# Refining a minibinder against a Eucalyptus Bet v I/Major latex protein

The target was a Bet v I/Major latex protein domain-containing protein from Eucalyptus.

Target sequence: MAVRGKMEVEVDLKSSADQFYGFFRNTPHHLPTACTDLHAGEIHEGEWHTEGSIRKWTYSVEGKKETFKEKIQFDDKNKIVTHGGIEGEVFNYYKSYTAIWQAVHKDGGPDVVKVIIEYEKLNESMPHPVIYIDFLVNMTKDIDAHLVKA

Starting minibinder: MTSFEEEIERRLREAFSEPPDLRPFTFWFPDKDGRKIRLTIRTDDPNDPIDIDELVRLILRLAQ

Co-folded model of the target and the binder:
């Protein structure tokens, strides 16, 4: 039987939901420039802005370099970007692994972003993705800071 | 361990003393810059809860 879970972290933005989503949607090749622990990104199939394109990222987590190959999905109406995992060190622990960002406009307060990992562990002995959600939240803070400086 | 870290750990351990029907787990805290962070965790298997010590470490890291 599979062990499924979801981790979600909601973070107040200093930038805006439109700025945040736009960065992922229109200029994802700049992500390594904004993020300390994301080192490189490359297109493997399609183009950066095209639904279903396949890209590969190189990053560090817990001081170790890893790669993550993904198929991208966009929901422009709801400002959701979905990074569906295909290959990478995360699959040493998980049968499925999807990283999701959703930028949300709020009336009367700062806009927010939801950072989500949806996963299925290979078995009960595998860890929940605590180190990965920490990495994604740090990436989110880096992106937000980058957008505010621009 | 700082008094902020001690308070986070205390609040979290108190939350975990409640019955499992408090799932999904949701916990908010400020980071070092006062930014509001809200963590939500849900598992589909009630027999595979996240380790409380692991969760404490995560929250302390996210708060930094």
């Amino acid at each position: 039987m599979a062990v499924r879970g979801k981790m979600e972290v909601e973070v107040d933005l200093k930038s805006s939901a439109d700025q945040f989503y736009g960065f992922f949607r229109n200029t994802p090749h700049h992500l390594p420039t904004a993020c300390t622990d994301l080192h490189a990104g490359e297109i493997h199939e399609g183009e950066w802005h095209t639904e279903g394109s396949i890209r590969k990222w190189t990053y560090s987590v817990e001081g170790k370099k890893e790669t993550f190959k993904e198929k991208i999905q966009f929901d422009d109406k709801n400002k959701i970007v979905t990074h569906g995992g295909i290959e990478g060190e995360v699959f040493n622990y998980y049968k499925s692994y999807t990283a999701i960002w959703q930028a949300v406009h709020k009336d009367g307060g700062p806009d927010v972003v939801k950072v989500i990992i949806e996963y299925e562990k290979l078995n009960e002995s595998m860890p929940h993705p605590v180190i990965y959600i920490d990495f994604l939240v740090n990436m989110t803070k880096d992106i937000d800071a980058h957008l505010v400086k621009a | 361990m700082t008094s902020f870290e001690e308070e986070i750990e205390r609040r979290l351990r108190e939350a975990f003393s409640e019955p499992p029907d408090l799932r999904p787990f949701t916990f908010w805290f400020p980071d070092k810059d006062g930014r509001k962070i809200r963590l939500t965790i849900r598992t589909d298997d009630p027999n595979d809860p996240i380790d409380i010590d692991e969760l404490v470490r995560l929250i302390l890291r996210l708060a930094q």

Every structure and outcome here reflects a prediction model's reading of the interface, not a laboratory measurement.

## Strand 2 and helix 2 of the binder

Trial 1 applied D31I/R38K/L39A/L58Y to the starting design, the initial reference, and brought a large predicted loss. The variant could not be placed reliably on the target. In the reference, binder Asp31 and Arg38 had formed salt bridges with target Lys141 and Glu10, respectively. Binder Leu58 had rested against target Val130, Ile133 and Asp134, while binder Leu39 made only glancing contact. Any of the four mutations could have been responsible.

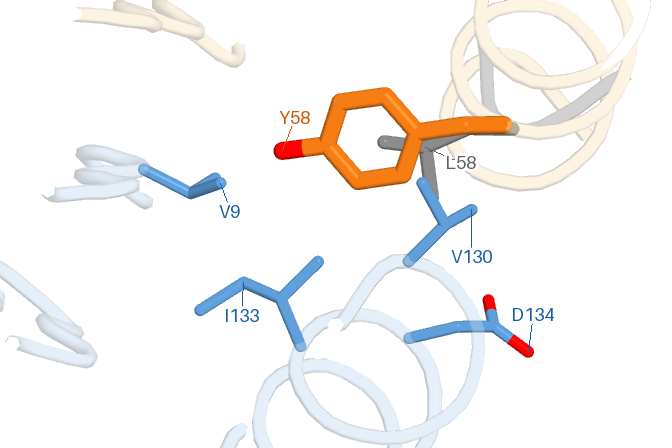
Close-up of L58Y, with the old side chain gray, the new one orange, and target Val9, Val130, Ile133 and Asp134 blue. Only one of the repeated predictions is pictured each time, with dashes for its possible hydrogen bonds; some don't hold up in repeat predictions, and the text doesn't count them.

Trial 2, R35K/L62Y, was computed to be highly unfavorable, again with no dependable bound structure. Binder Arg35 had lain against target Val11 and Asp12, hydrogen-bonded to the latter's backbone and paired with target Asp144. Lysine keeps the charge but lacks arginine's broad hydrogen-bonding group. Its effect could not be separated from that of the tyrosine.

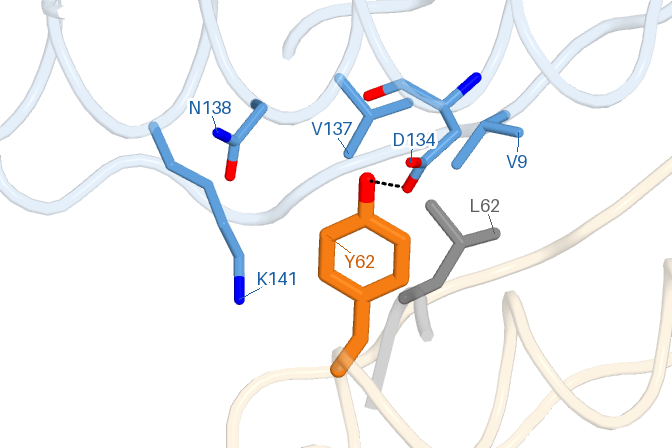
L62Y beside target Val9, Asp134, Val137, Asn138 and Lys141.

Trial 3 tested L62Y alone, and predicted binding was far weaker. Binder Leu62, in helix 2, had touched target Val137 while its backbone hydrogen-bonded to target Lys141. Tyrosine kept the first contact and gained a hydrogen bond to target Asp134, but the backbone bond disappeared. The rigid ring may have displaced the end of the helix. This mutation was enough to produce a large loss, so the effect of R35K remained unknown.

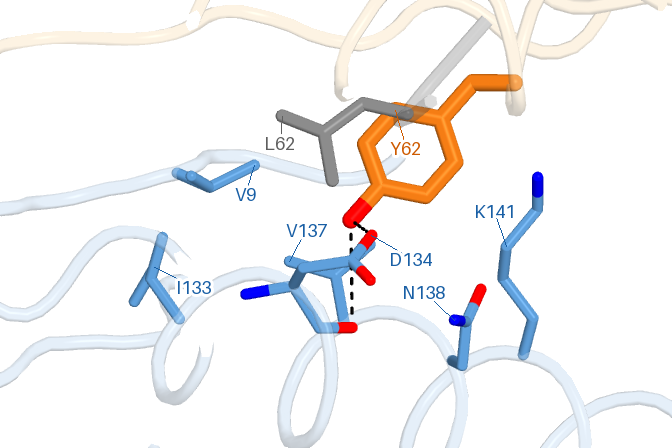
L62Y among target Val9, Ile133, Asp134, Val137, Asn138 and Lys141.

## Around the target's Val130, His128 and Val9

In trial 4, E54V outperformed the starting design in silico and became the reference. Both the old glutamate and the new valine, in the binder's helix 2, sat against target Val130. With the partner unchanged, the likely explanation was a better chemical match: valine can cover a hydrophobic side chain without the cost of drawing a charge partly out of water.

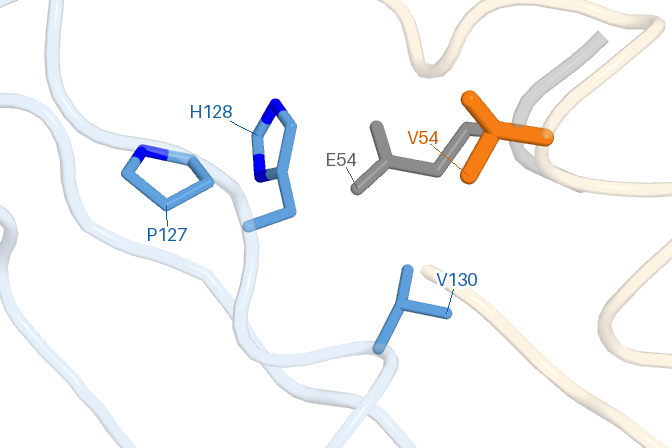
E54V with target Pro127, His128 and Val130.

Trial 5, L39R, was predicted to be severely damaging. Binder Leu39, in strand 2, had only grazed target Glu8 and Val9, yet the arginine variant had no trustworthy placement. Such light contacts did not explain the loss. The leucine may have supported the binder's own hydrophobic core, where a charge would be hard to accommodate.

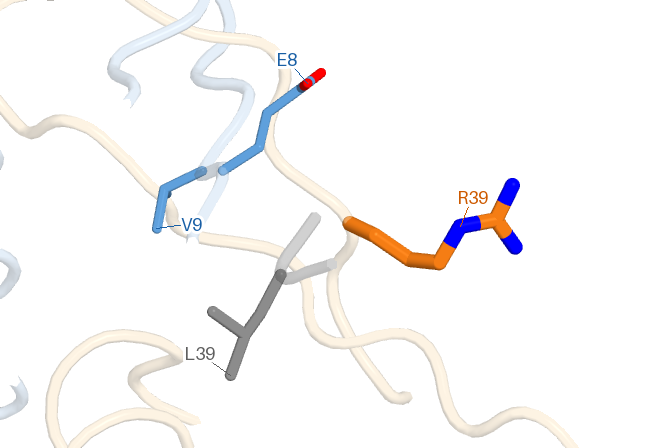
L39R laid onto the earlier design's pose, near target Glu8 and Val9.

Trial 6 combined T43L/R61K for a predicted gain, and both mutations were carried forward. At the end of strand 2, binder Thr43 had only brushed the target, whereas leucine settled against target His128. In helix 2, binder Lys61 kept arginine's salt bridge to target Glu62 and still touched target Asp134, though without a salt bridge to it in this model. Binder Ile50 also lost contact with target Met7. Better coverage of the histidine ring was a plausible benefit, but neither mutation was tested alone.

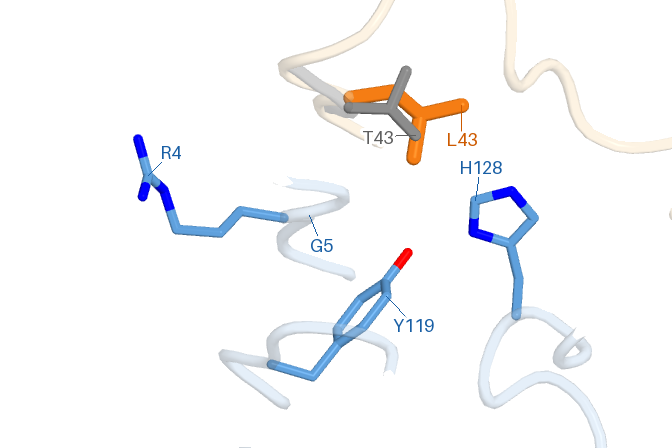
T43L near target Arg4, Gly5, Tyr119 and His128.

With P24R/L62M in trial 7, predicted binding was stronger, and the pair joined the reference. Binder position 24, in strand 1, made no lasting target contact with either residue. Binder Met62 preserved the contact with target Val137 and the backbone hydrogen bond to target Lys141, and also reached target Val9. A flexible, nonpolar chain may have fitted between the target's strand and helix better than tyrosine had, although an indirect contribution from P24R was possible.

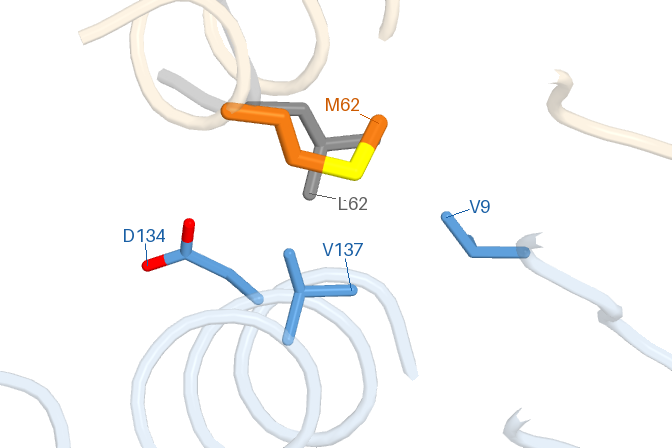
L62M with target Val9, Asp134 and Val137.

Trial 8, L22P/P30E/I37M/R42E, was computed to be favorable and became the reference. Binder Ile37 had scarcely reached the target, but methionine nestled against target Val9, Val11 and Lys141. Binder positions 22 and 30 formed no stable target contacts, and position 42 kept its backbone pairing with target Lys6. Elsewhere, binder Arg35 shifted its packing from target Asp12 to Lys141, and binder Ile50 regained target Met7. Fuller packing at position 37 offered the most visible explanation, but the gain belonged to the four mutations together.

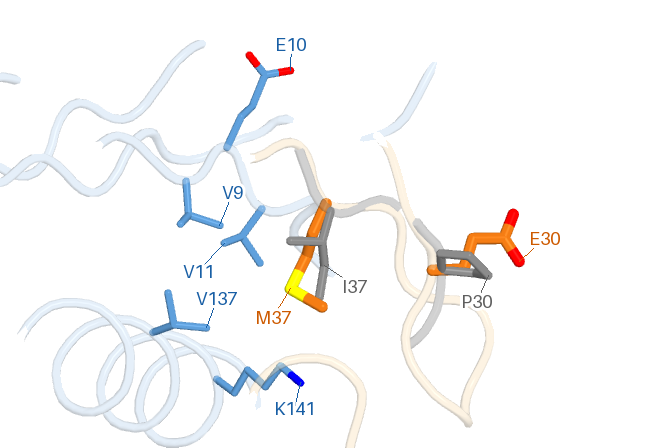
I37M and P30E with target Val9, Glu10, Val11, Val137 and Lys141.

## The binder's loop after strand 2

Trial 9, D44E/R57P, was predicted to be tolerated, with no real change, so the reference stayed. Binder Asp44 had already touched target Arg4 and paired with its backbone, and the longer glutamate added a salt bridge to it. Ion pairs near a protein surface compete with water, which might explain the lack of benefit. Binder position 57, in helix 2, had no persistent target contact before or after.

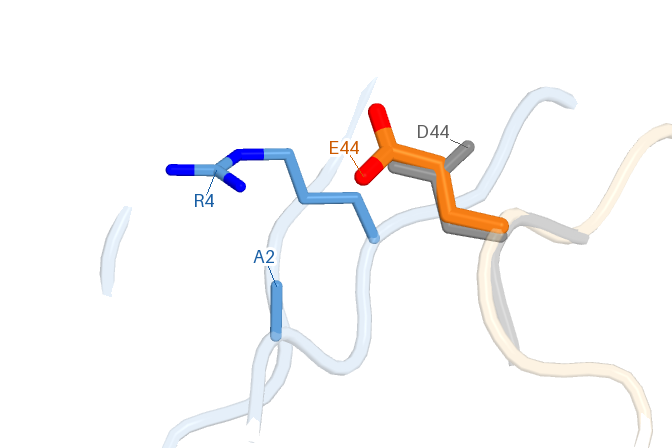
D44E beside target Ala2 and Arg4.

In trial 10, D44E/I50L performed about as well as the reference in silico and was not kept. The salt bridge to target Arg4 appeared again, and binder Leu50 lay against target Met7 and His128 just as isoleucine had. The two similarly sized hydrophobic side chains seemed to do the same job.

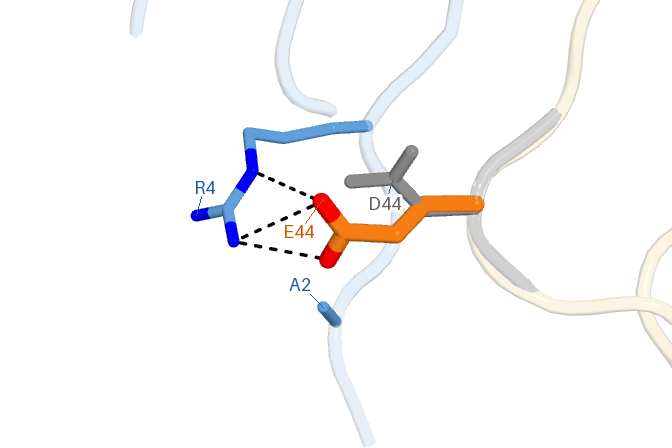
D44E, from the D44E/I50L variant, with target Ala2 and Arg4.

Trial 11, D45N/N47R, left predicted binding essentially unchanged. Binder Asp45 had sat near another negative charge, target Glu124. Asparagine replaced that apparent repulsion with a hydrogen bond and also touched target Met1, while binder position 47 stayed free of steady contacts. The tidier chemistry brought no advantage, perhaps because water already screened the two acids, and the reference stood.

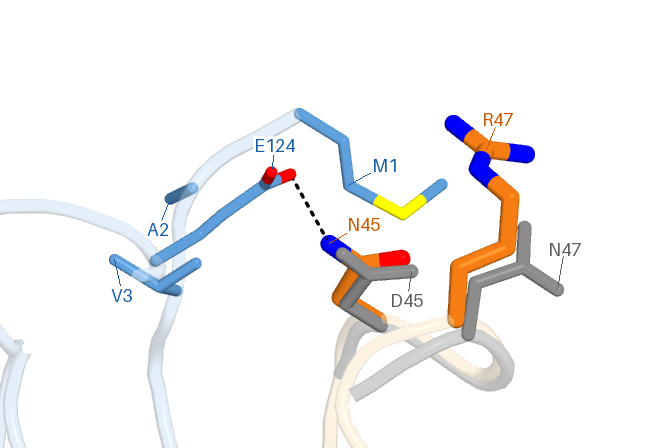
D45N and N47R near target Met1, Ala2, Val3 and Glu124.

## The paired strands and their flanks

Trial 12, K36Y/L43E/V54F/M62W, underperformed in silico and was dropped. Binder Tyr36 added packing against target Asp12, and binder Glu43 hydrogen-bonded to target His128. Binder Trp62 kept methionine's contacts and extended to target Ile133 and Asp134, hydrogen-bonding to the latter.

Against these additions, binder Phe54 lost hold of target Vall30's neighborhood altogether, binder Asp48 lost a hydrogen bond to target His128, and target Lys141 lost both its salt bridge with binder Asp31 and its packing with binder Arg35, which now lay against target Asp12 and Lys14. The larger rings may have disturbed the existing fit, though no single mutation could be blamed.

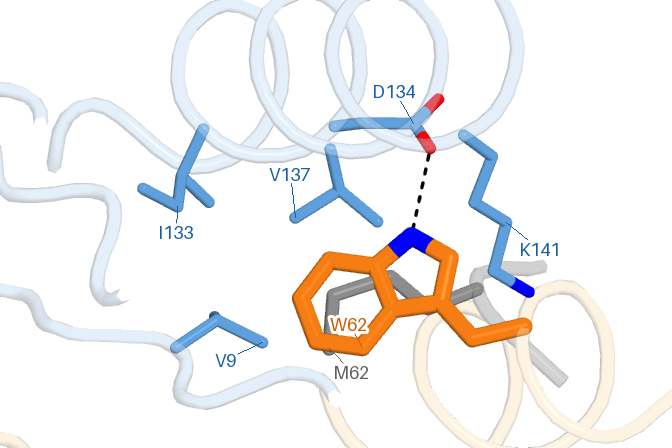
M62W among target Val9, Ile133, Asp134, Val137 and Lys141.

Trial 13, T2S/E42I, was computed to be neutral and was not adopted. Binder position 2 had no regular partner on the target. Binder Ile42 retained the backbone hydrogen bond to target Lys6 and added packing against it. Because glutamate could be removed without evident cost, backbone pairing probably mattered more here than a negative charge.

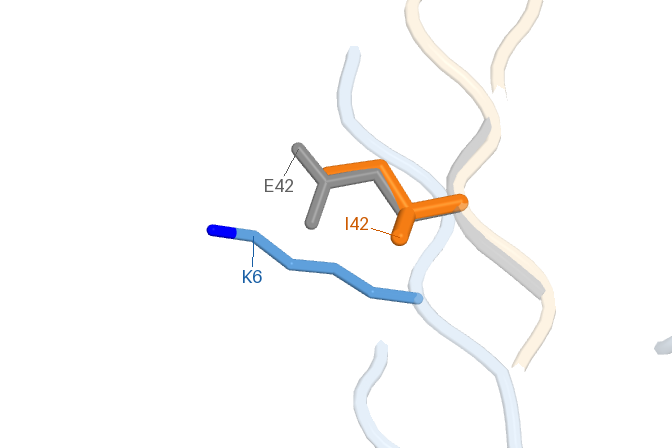
E42I beside target Lys6.

Trial 14 joined two loop mutations, D44E/D45N, and gave neither a predicted gain nor a loss. Binder Glu44 formed its salt bridge with target Arg4 and also touched target Ala2. Binder Asn45 removed the like charge near target Glu124 and met target Met1, this time without the hydrogen bond seen in trial 11. Even together, these changes did not displace the reference.

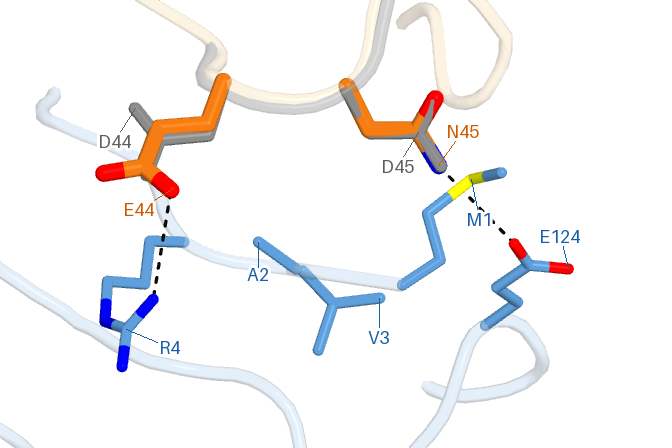
D44E and D45N with target Met1, Ala2, Val3, Arg4 and Glu124.

In trial 15, D44E alone came out level with the reference in silico and was set aside. The backbone bond and packing with target Arg4 persisted, and the salt bridge formed once more. Isolating the mutation made it unlikely that its companions in earlier trials had been masking a benefit.

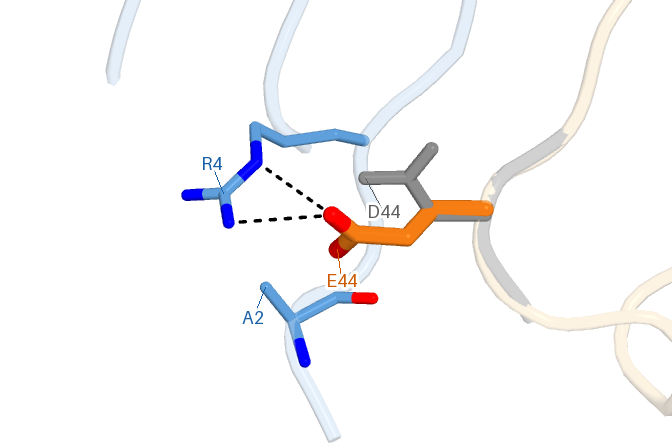
D44E as a single mutation, near target Ala2 and Arg4.

Trial 16, K36R/D44E, was predicted to be tolerated but no better, leaving the reference in place. Binder Arg36 paired with the backbone of target Asp12 as lysine had, and binder Glu44 again bridged to target Arg4. Exchanging one long, positive side chain for another presumably mattered little where the main chain made the contact.

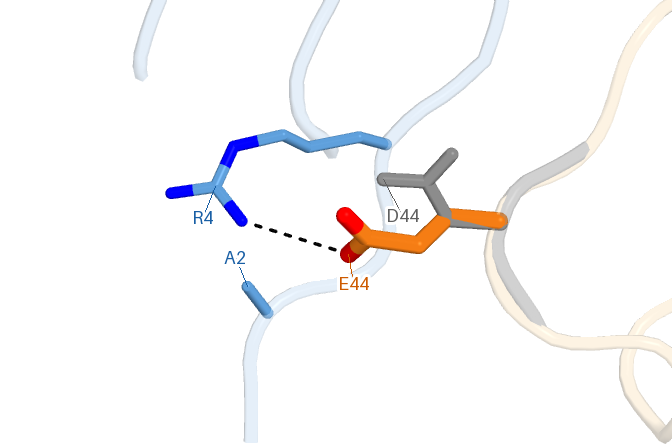
D44E, from the K36R/D44E variant, with target Ala2 and Arg4.

Trial 17, R35F/K36D/R38H/L58W, produced a predicted loss and was discarded. Binder Phe35 lay against target Asp12 and Lys14, but gave up arginine's salt bridge to target Asp144 and its hydrogen bond to the target backbone. Binder Asp36 put a negative charge beside target Asp12, and binder His38 lacked the salt bridge to target Glu10.

Binder Trp58 gained packing with target Val9 and a hydrogen bond to target Asp134. Meanwhile, binder Met37, Lys61 and Met62 lost their respective contacts with target Val11, Glu62 and Val9. Poorer charge matching along the strand and crowding by tryptophan were both plausible causes.

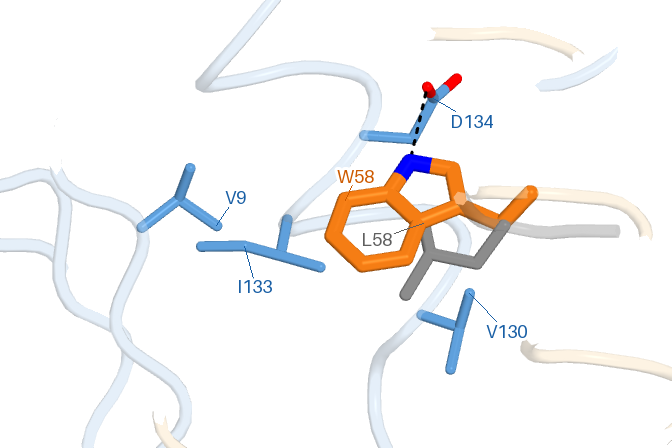
L58W among target Val9, Val130, Ile133 and Asp134.

Trial 18, E42I/N47R, made no appreciable difference to predicted binding and was not retained. Binder Ile42 again added packing to its backbone bond with target Lys6, and binder Arg47 found no consistent partner. Both results echoed the earlier trials containing these mutations.

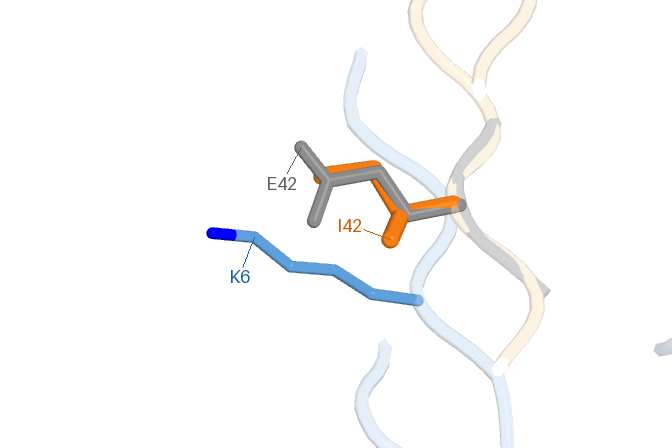
E42I, from the E42I/N47R variant, next to target Lys6.

## The whole interface

The best design was the one from trial 8, which far outperformed the start in silico. It carried L22P/P24R/P30E/I37M/R42E/T43L/E54V/R61K/L62M, and its interface was predicted with confidence.

Final sequence: MTSFEEEIERRLREAFSEPPDPRRFTFWFEDKDGRKMRLTIELDDPNDPIDIDVLVRLILKMAQ

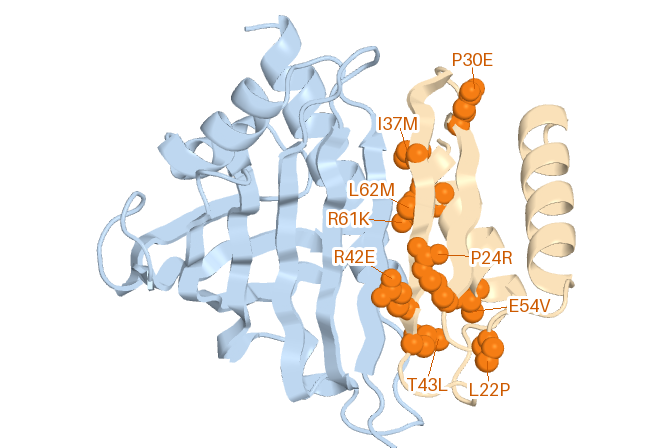
The whole final complex, with the target pale blue, the binder pale orange, and side chains that differ from the start as orange spheres.

The predictions favored a binder that laid a strand alongside the target's own, with the backbones of binder positions 36, 38, 40, 42 and 44 bonded to target Asp12, Glu10, Glu8, Lys6 and Arg4. Complementary charges surrounded this pairing: binder Arg35 and Arg38 met target Asp144 and Glu10, and binder Asp31 and Asp48 met target Lys141 and Lys121. In the final model, binder Lys61 bridged to both Glu62 and Asp134 of the target.

Every predicted gain included a new nonpolar, nonaromatic side chain at the interface. The favored set was valine at binder position 54 against target Val130, leucine at 43 against target His128, and methionines at 37 and 62 over target Val9, Val11 and Val137, with binder Leu39 and Leu58 retained.

The predictions argued most clearly against tyrosine at binder position 62 and arginine at 39. They also disfavored combinations that put large rings at 54, 58 or 62, or stripped the positive charges from 35, 36 and 38. Extra contacts at binder positions 42, 44 and 45 were tolerated but brought no predicted advantage.